The target was a STAS domain-containing protein from an unclassified Lebetimonas: MGVLKSYTGKKVLIRPQGFLDSQNASLIITPQDINNFINRKIKYVSIDFGKIISVNISGMRFLNDIFERLYKNNIECAIFSANKQIVDISLRIENRYFNIYENEEVEKLFTSEEIITKDIYICCIKFNNF

The starting binder was a nanobody (VHH): QVQLQESGGGLVQAGGSLRLSCATSTHIWGLQMMAWFRQAPGKEREFVAVLELNRGKTDYANSVKNRFTISRDNAKNTVYLQMNSLKPEDTAVYYCAASPIILSSLEESRFSNWGQGTQVTVSS

Predicted starting complex, target first:
Amino acid sequence: MGVLKSYTGKKVLIRPQGFLDSQNASLIITPQDINNFINRKIKYVSIDFGKIISVNISGMRFLNDIFERLYKNNIECAIFSANKQIVDISLRIENRYFNIYENEEVEKLFTSEEIITKDIYICCIKFNNF
Amino acid sequence: QVQLQESGGGLVQAGGSLRLSCATSTHIWGLQMMAWFRQAPGKEREFVAVLELNRGKTDYANSVKNRFTISRDNAKNTVYLQMNSLKPEDTAVYYCAASPIILSSLEESRFSNWGQGTQVTVSS
């Protein structure tokens, strides 16, 4: 499974596809990736779930364990564009270490350094202007 | 399905304060956004305040900025709306709403999890 990773400033965007289980979760973010994120002082790691067909609970829990480690290193984690079934599974994780954004446009609003400094949650999404 | 219960409404004189509470049936970290809306008689529900729970980011309707504060107590699974310097035009039924995801808009039609409301009446 090839997993495209894009670095922009202090943000990493990851675009996996297919099925997520506990074996595949370790391929999305490897131990070497974690070391790279910390050494580069990454602030945000976001995963595009738009091409993830399905997950099981063990896959999401494993991914959440990786997110917890990143959180403890001051790295905020998120997923976006997850389908309803994936959102429902994510709600079963009681100690969740990731944000869930509706889509990539919303994710960008919350992970841009410019947007964060402007407190613009409402000005950008409040009136369906996206 | 998350159940939401508002409390703390009542009658107050203009210039006074109230604190509304929204208790949730689940740990609030299972939600991504909590919001307050209000509805005056004969009007549509309007946005009041929002809290994004993971980062603690907030925003407010212009009509309540610097008077209202949204906050949370994770131990009690409760979100609050502190309302200060109340005016008669703040009279409404106040509703809390929740989302498990961060939404692309804050219109009432985008929220599927609502409380039953609590009345706030501000007299002159």

Residues are numbered sequentially along each chain, not by an antibody scheme. The site centered on the target's strand from Asn99 to Tyr101 and the adjoining Glu102, flanked by helical residues including Val87, Leu91, Phe110, Tyr121 and Ile122. The binder's CDR3 ran along the strand, CDR2 reached Phe110 and Ile122, and CDR1 lay near the loop holding Arg96.

All structures and outcomes here came from computer models of the interface, not from measurements. Each step was compared with the reference, the best design up to that point.

## Step 1: Position 110

Replacing the binder's Arg110 with Glu, in CDR3, lowered predicted affinity. The arginine had formed a salt bridge with the target's Glu102, and the variant could not be placed reliably. Setting one negative charge against another probably turned attraction into repulsion.

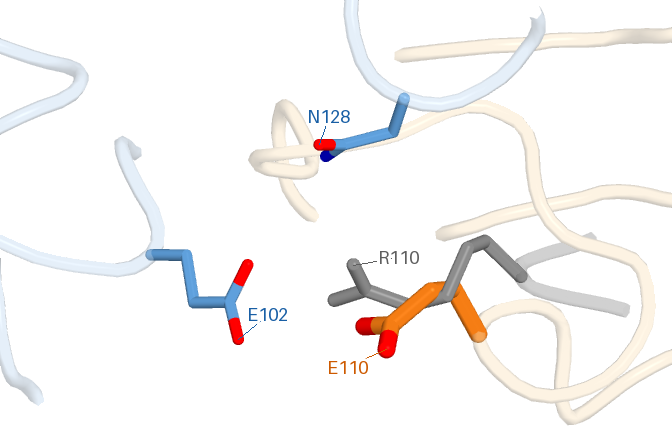
Binder Arg110 to Glu beside target Glu102 and Asn128, with the old side chain gray, the new one orange and target residues blue. Only one of the repeated predictions is pictured each time, with dashes for its possible hydrogen bonds; the text counts only contacts that most of the models share.

## Step 2: Position 100

Changing Pro100 to Ser in CDR3 reduced predicted binding. Proline had rested against the target's Leu91, whereas the serine variant had no dependable modelled arrangement. Serine is polar and more flexible, so it may have cost both hydrophobic contact and loop rigidity.

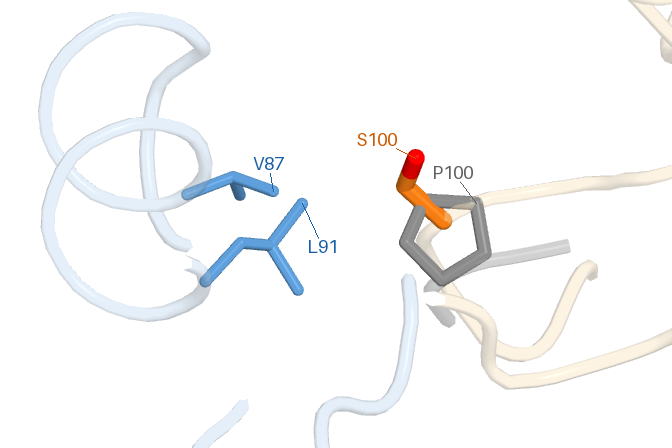
Binder Pro100 to Ser, with target Val87 and Leu91.

## Step 3: Position 105

With Ser105 to Val in CDR3, predicted binding was essentially unchanged. Serine had only grazed the target's Ile125, and valine brushed Glu102 and Asn128. The binder's Phe47 and Leu106 lost contact with the target's Ile122 at no evident net cost. The starting design remained the reference.

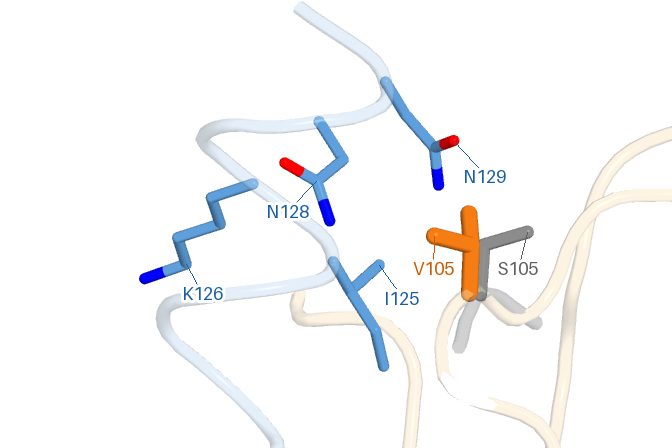
Binder Ser105 to Val, with target Ile125, Lys126, Asn128 and Asn129.

## Step 4: Positions 104 and 107

Ser104 to Phe and Glu107 to His, made together in CDR3, ranked worse. Ser104 had hydrogen-bonded to the target's Glu102 through both backbone and side chain, while Glu107 had no consistent partner. The new complex was too uncertain to interpret. Losing the serine hydroxyl was a plausible cause, but this step could not separate the replacements.

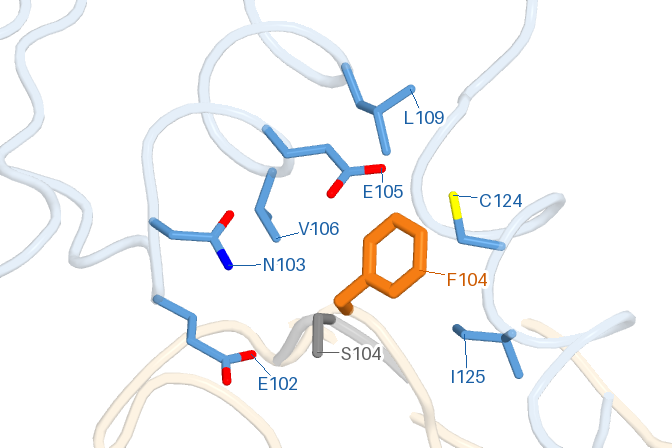
Binder Ser104 to Phe, with target residues including Glu102, Glu105 and Val106.

## Step 5: Position 103

Predicted affinity fell sharply when Leu103 in CDR3 became Gly. Leucine had made only marginal contact with the target's Glu102, Val106 and Ile125, which hardly explained so large a loss. The variant gave no trustworthy model. Glycine may have loosened the backbone between the binder's Ile102 and Ser104, both hydrogen-bonded to the target.

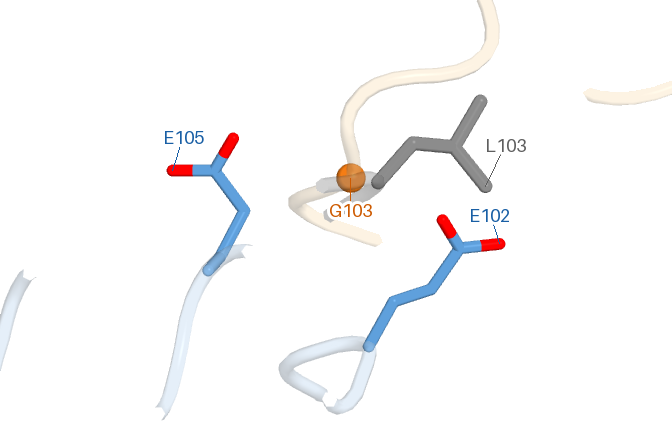
Binder Leu103 to Gly, with target Glu102 and Glu105.

## Step 6: Positions 32 and 106

The modelled interaction got weaker with Gln32 to Tyr in CDR1 and Leu106 to Gln in CDR3. Gln32 had hydrogen-bonded to the backbone of the target's Ile100, and Leu106 had leaned on its Ile122. The variant's position on the target was uncertain. Either a bulky ring replacing the amide or a polar group replacing the leucine could have been responsible.

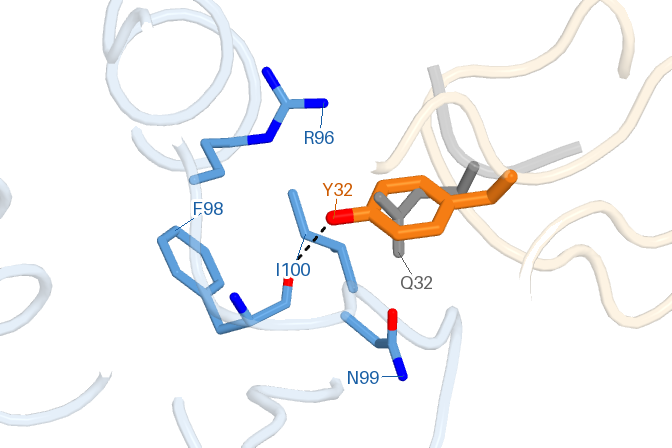
Binder Gln32 to Tyr, with target Arg96, Phe98, Asn99 and Ile100.

## Step 7: Position 59

Changing Asp59 to Gly in CDR2 raised predicted affinity, and this design became the reference. Aspartate had touched the target's Ile122 and hydrogen-bonded to its backbone, while glycine merely skimmed Tyr121 and Ile122.

Elsewhere, the binder's Glu52 and Lys57 gained contact with the target's Phe110, and Ser104 nestled against its Glu102. The binder's Ile101 and Leu106 lost contact with the target's Val87 and Ile122, respectively. Removing a charged side chain beside a hydrophobic patch may have let CDR2 settle better, outweighing the lost hydrogen bond.

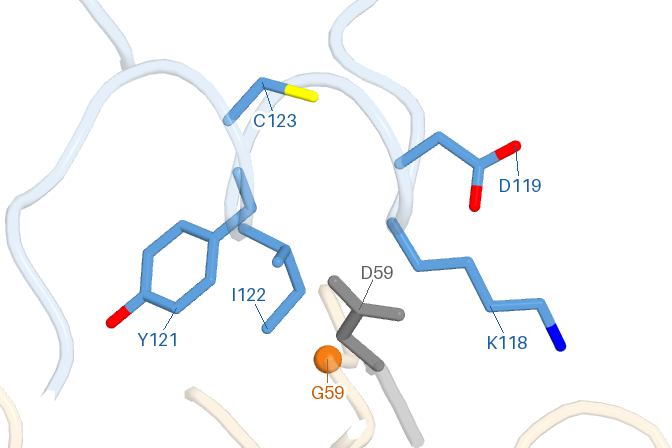
Binder Asp59 to Gly, with target residues including Tyr121 and Ile122.

## Step 8: Positions 101 and 106

Ile101 to Val with Leu106 to Tyr, both in CDR3, ranked far worse. In the reference, Ile101 lay against the target's Ile100 and Glu102, and Leu106 only just reached its Tyr121. No reliable complex emerged to show whether the shorter side chain, the larger ring or their combination was responsible.

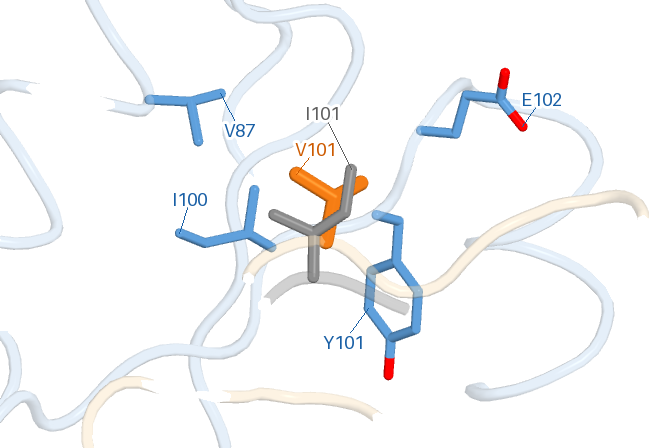
Binder Ile101 to Val, with target Val87, Ile100, Tyr101 and Glu102.

## Step 9: Positions 57 and 101

Predicted binding improved with Lys57 to Ile in CDR2 and Ile101 to Val in CDR3, and both were carried forward. Like the lysine, Ile57 contacted the target's Phe110, but without bringing a charge to that hydrophobic surface. Val101 kept contact with the target's Ile100 and exchanged Glu102 for Val87. The binder's Pro100 also reached Val87, while Ser104 sat less snugly against Glu102.

The gain could not be assigned to either replacement alone. Valine was evidently tolerated here, however, which cast suspicion on Tyr106 in step 8.

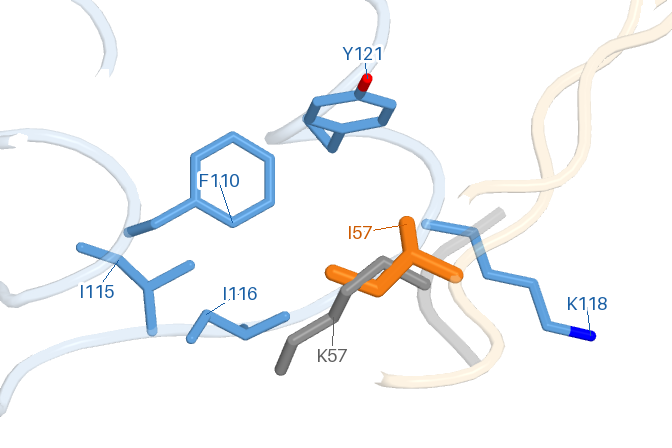
Binder Lys57 to Ile, with target residues including Phe110, Lys118 and Tyr121.

## Step 10: Position 52

Swapping Glu52 for Gln in CDR2 made the modelled interaction much weaker. In this reference, glutamate made only faint contact with the target's Asn99 and Phe110, and glutamine was similarly peripheral to Tyr101 and Phe110. These contacts did not explain the loss. Because the side chains are nearly the same size, charge or hydrogen-bonding pattern may have mattered.

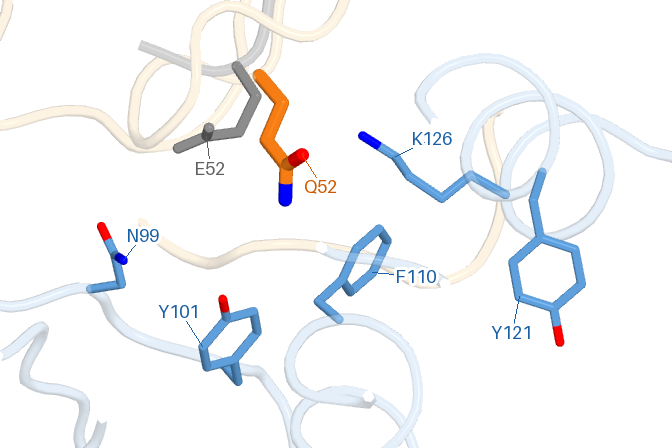
Binder Glu52 to Gln, with target residues including Asn99, Tyr101 and Phe110.

## Step 11: Position 104

Ser104 to Phe, this time alone, lowered predicted affinity. The backbone hydrogen bond to the target's Glu102 survived, but the side-chain bond disappeared, and the ring lay against the target's Glu105 and Val106. The binder's Gln32 also lost contact with the target's Asn99. The added hydrophobic surface apparently did not make up for a well-placed hydroxyl, consistent with step 4.

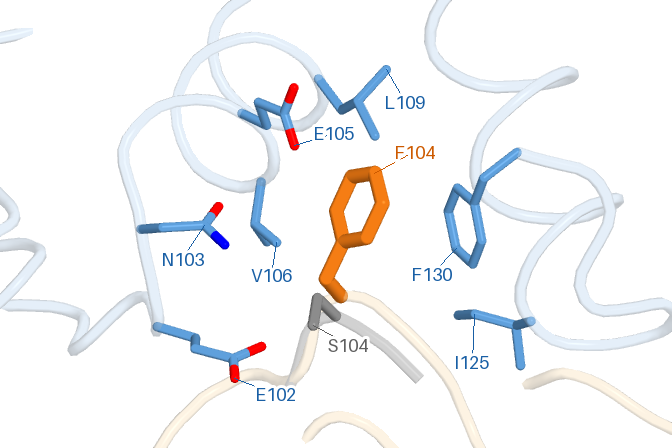
Binder Ser104 to Phe, with target residues including Glu102, Glu105 and Val106.

## Step 12: Positions 101 and 102

Combining Val101 to Thr with Ile102 to Leu in CDR3 greatly reduced predicted binding. Val101 had sat against the target's Val87 and Ile100. Ile102 had contacted its Asn99, Tyr101 and Phe110 while pairing backbone to backbone with Ile100 and Glu102.

The variant could not be modelled with confidence. Threonine brought a hydroxyl to a hydrophobic spot, and leucine lacks the beta branching that favors an extended strand, so either could have disturbed the pairing.

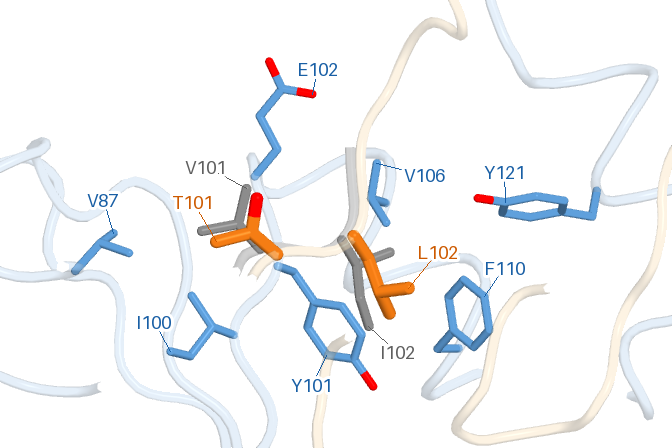
Binder Val101 to Thr and Ile102 to Leu, with target residues including Val87, Ile100, Tyr101 and Phe110.

## Step 13: Position 106

Leu106 to Trp in CDR3 ranked far worse. Leucine had now been lying against the target's Lys126, and tryptophan met Phe127 instead. The large ring may have fitted poorly in the space leucine occupied. The earlier Gln and Tyr variants here had also ranked worse, although each carried a second replacement.

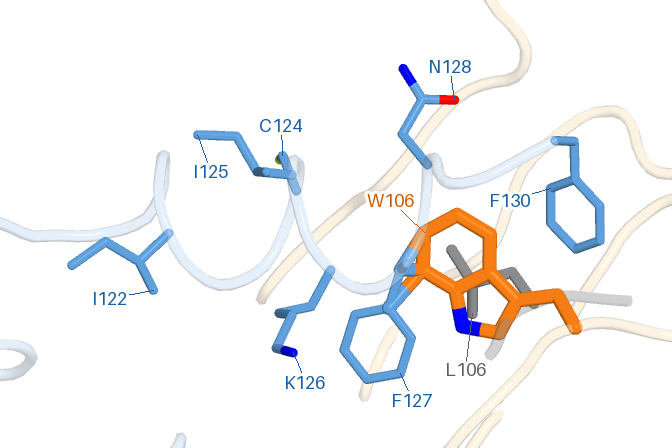
Binder Leu106 to Trp, with target residues including Ile125, Lys126 and Phe127.

## Step 14: Position 30

Predicted affinity was higher after Gly30 to Tyr in CDR1, and the variant became the reference. Glycine had offered only a backbone hydrogen bond to the target's Arg96. Tyrosine kept it, lay against Glu94 and hydrogen-bonded to the backbone of Asn95. A ring tipped with a hydroxyl seemed well suited to this polar loop.

The binder's Ile57 and Ile102 also gained contact with the target's Ile122 and Tyr121, respectively, and its Tyr60 made a backbone hydrogen bond to the target's Lys126. The binder's Trp29 and Asn54 gave up close contact with the target's Glu94 and Asn99.

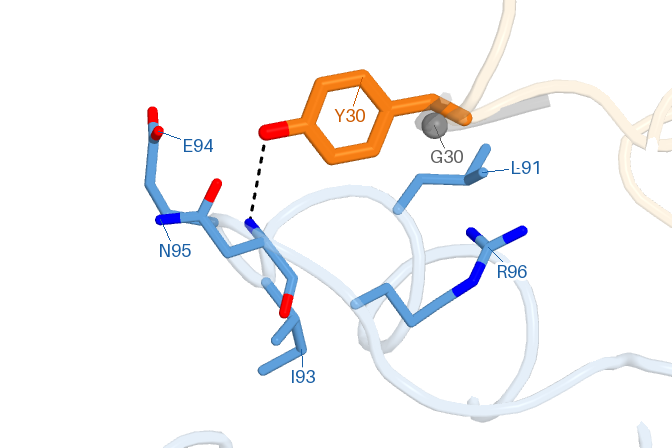
Binder Gly30 to Tyr, with target residues including Glu94, Asn95 and Arg96.

## Step 15: Position 101

Returning Val101 to Ile in CDR3 weakened the modelled interaction. Both side chains touched the target's Val87, Ile100 and Glu102, but with isoleucine the binder's Tyr30 lost its hold on Glu94 and Arg96, and Gln32 lost contact with Asn99. The extra carbon may have nudged CDR1 away. This isolated an advantage for valine in this background, so it stayed.

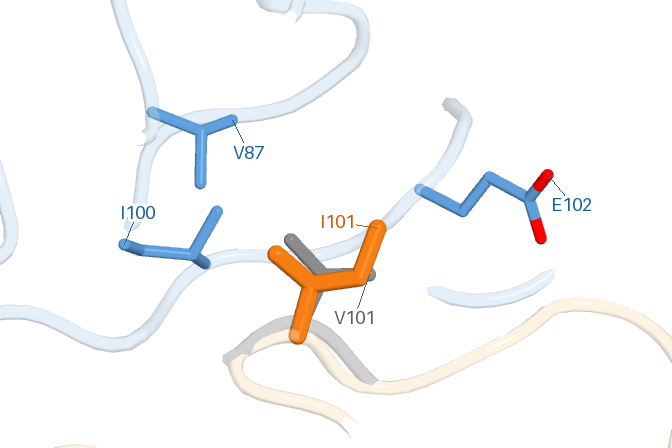
Binder Val101 to Ile, with target Val87, Ile100 and Glu102.

## What the predictions favored

The best design came from step 14 and carried Gly30 to Tyr, Lys57 to Ile, Asp59 to Gly and Ile101 to Val. It ranked far better than the start, with a confidently predicted interface.

Its sequence was: QVQLQESGGGLVQAGGSLRLSCATSTHIWYLQMMAWFRQAPGKEREFVAVLELNRGITGYANSVKNRFTISRDNAKNTVYLQMNSLKPEDTAVYYCAASPVILSSLEESRFSNWGQGTQVTVSS

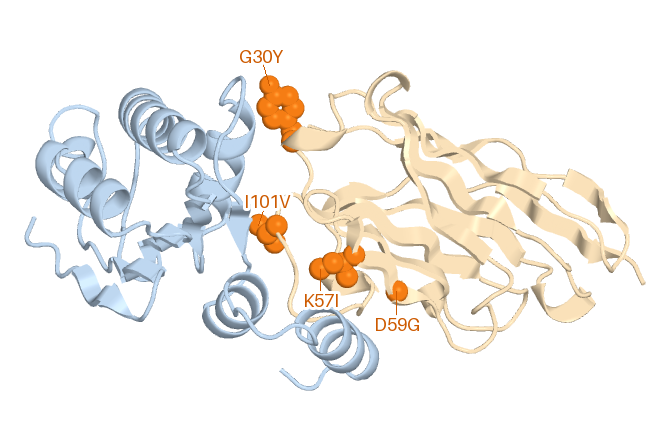
The whole final complex, with the target pale blue, the binder pale orange and side chains that differ from the start as orange spheres.

The predictions favored a CDR3 that paired with the target's backbone at Ile100 and Glu102 through binder Ile102. Beside it, rigid Pro100 and compact, hydrophobic Val101 covered the target's Val87, Leu91 and Ile100. The target's Glu102 was best served by a small hydrogen-bond donor at binder position 104 and a positive charge at 110, with leucine preferred at 103 and 106.

Around the target's Phe110 and Ile122, the best models had glycine at binder position 59 and isoleucine at 57, though the latter was never tested alone. Glutamate was preferred at 52, and Arg55, never varied, formed a salt bridge with the target's Glu76. In CDR1, Tyr30 engaged the target's Glu94 to Arg96 loop, while Gln32 bonded to the Ile100 backbone.

The predictions argued against a negative charge at binder position 110, serine at 100, glycine at 103, glutamine at 52 and bulky aromatic rings at 104 or 106.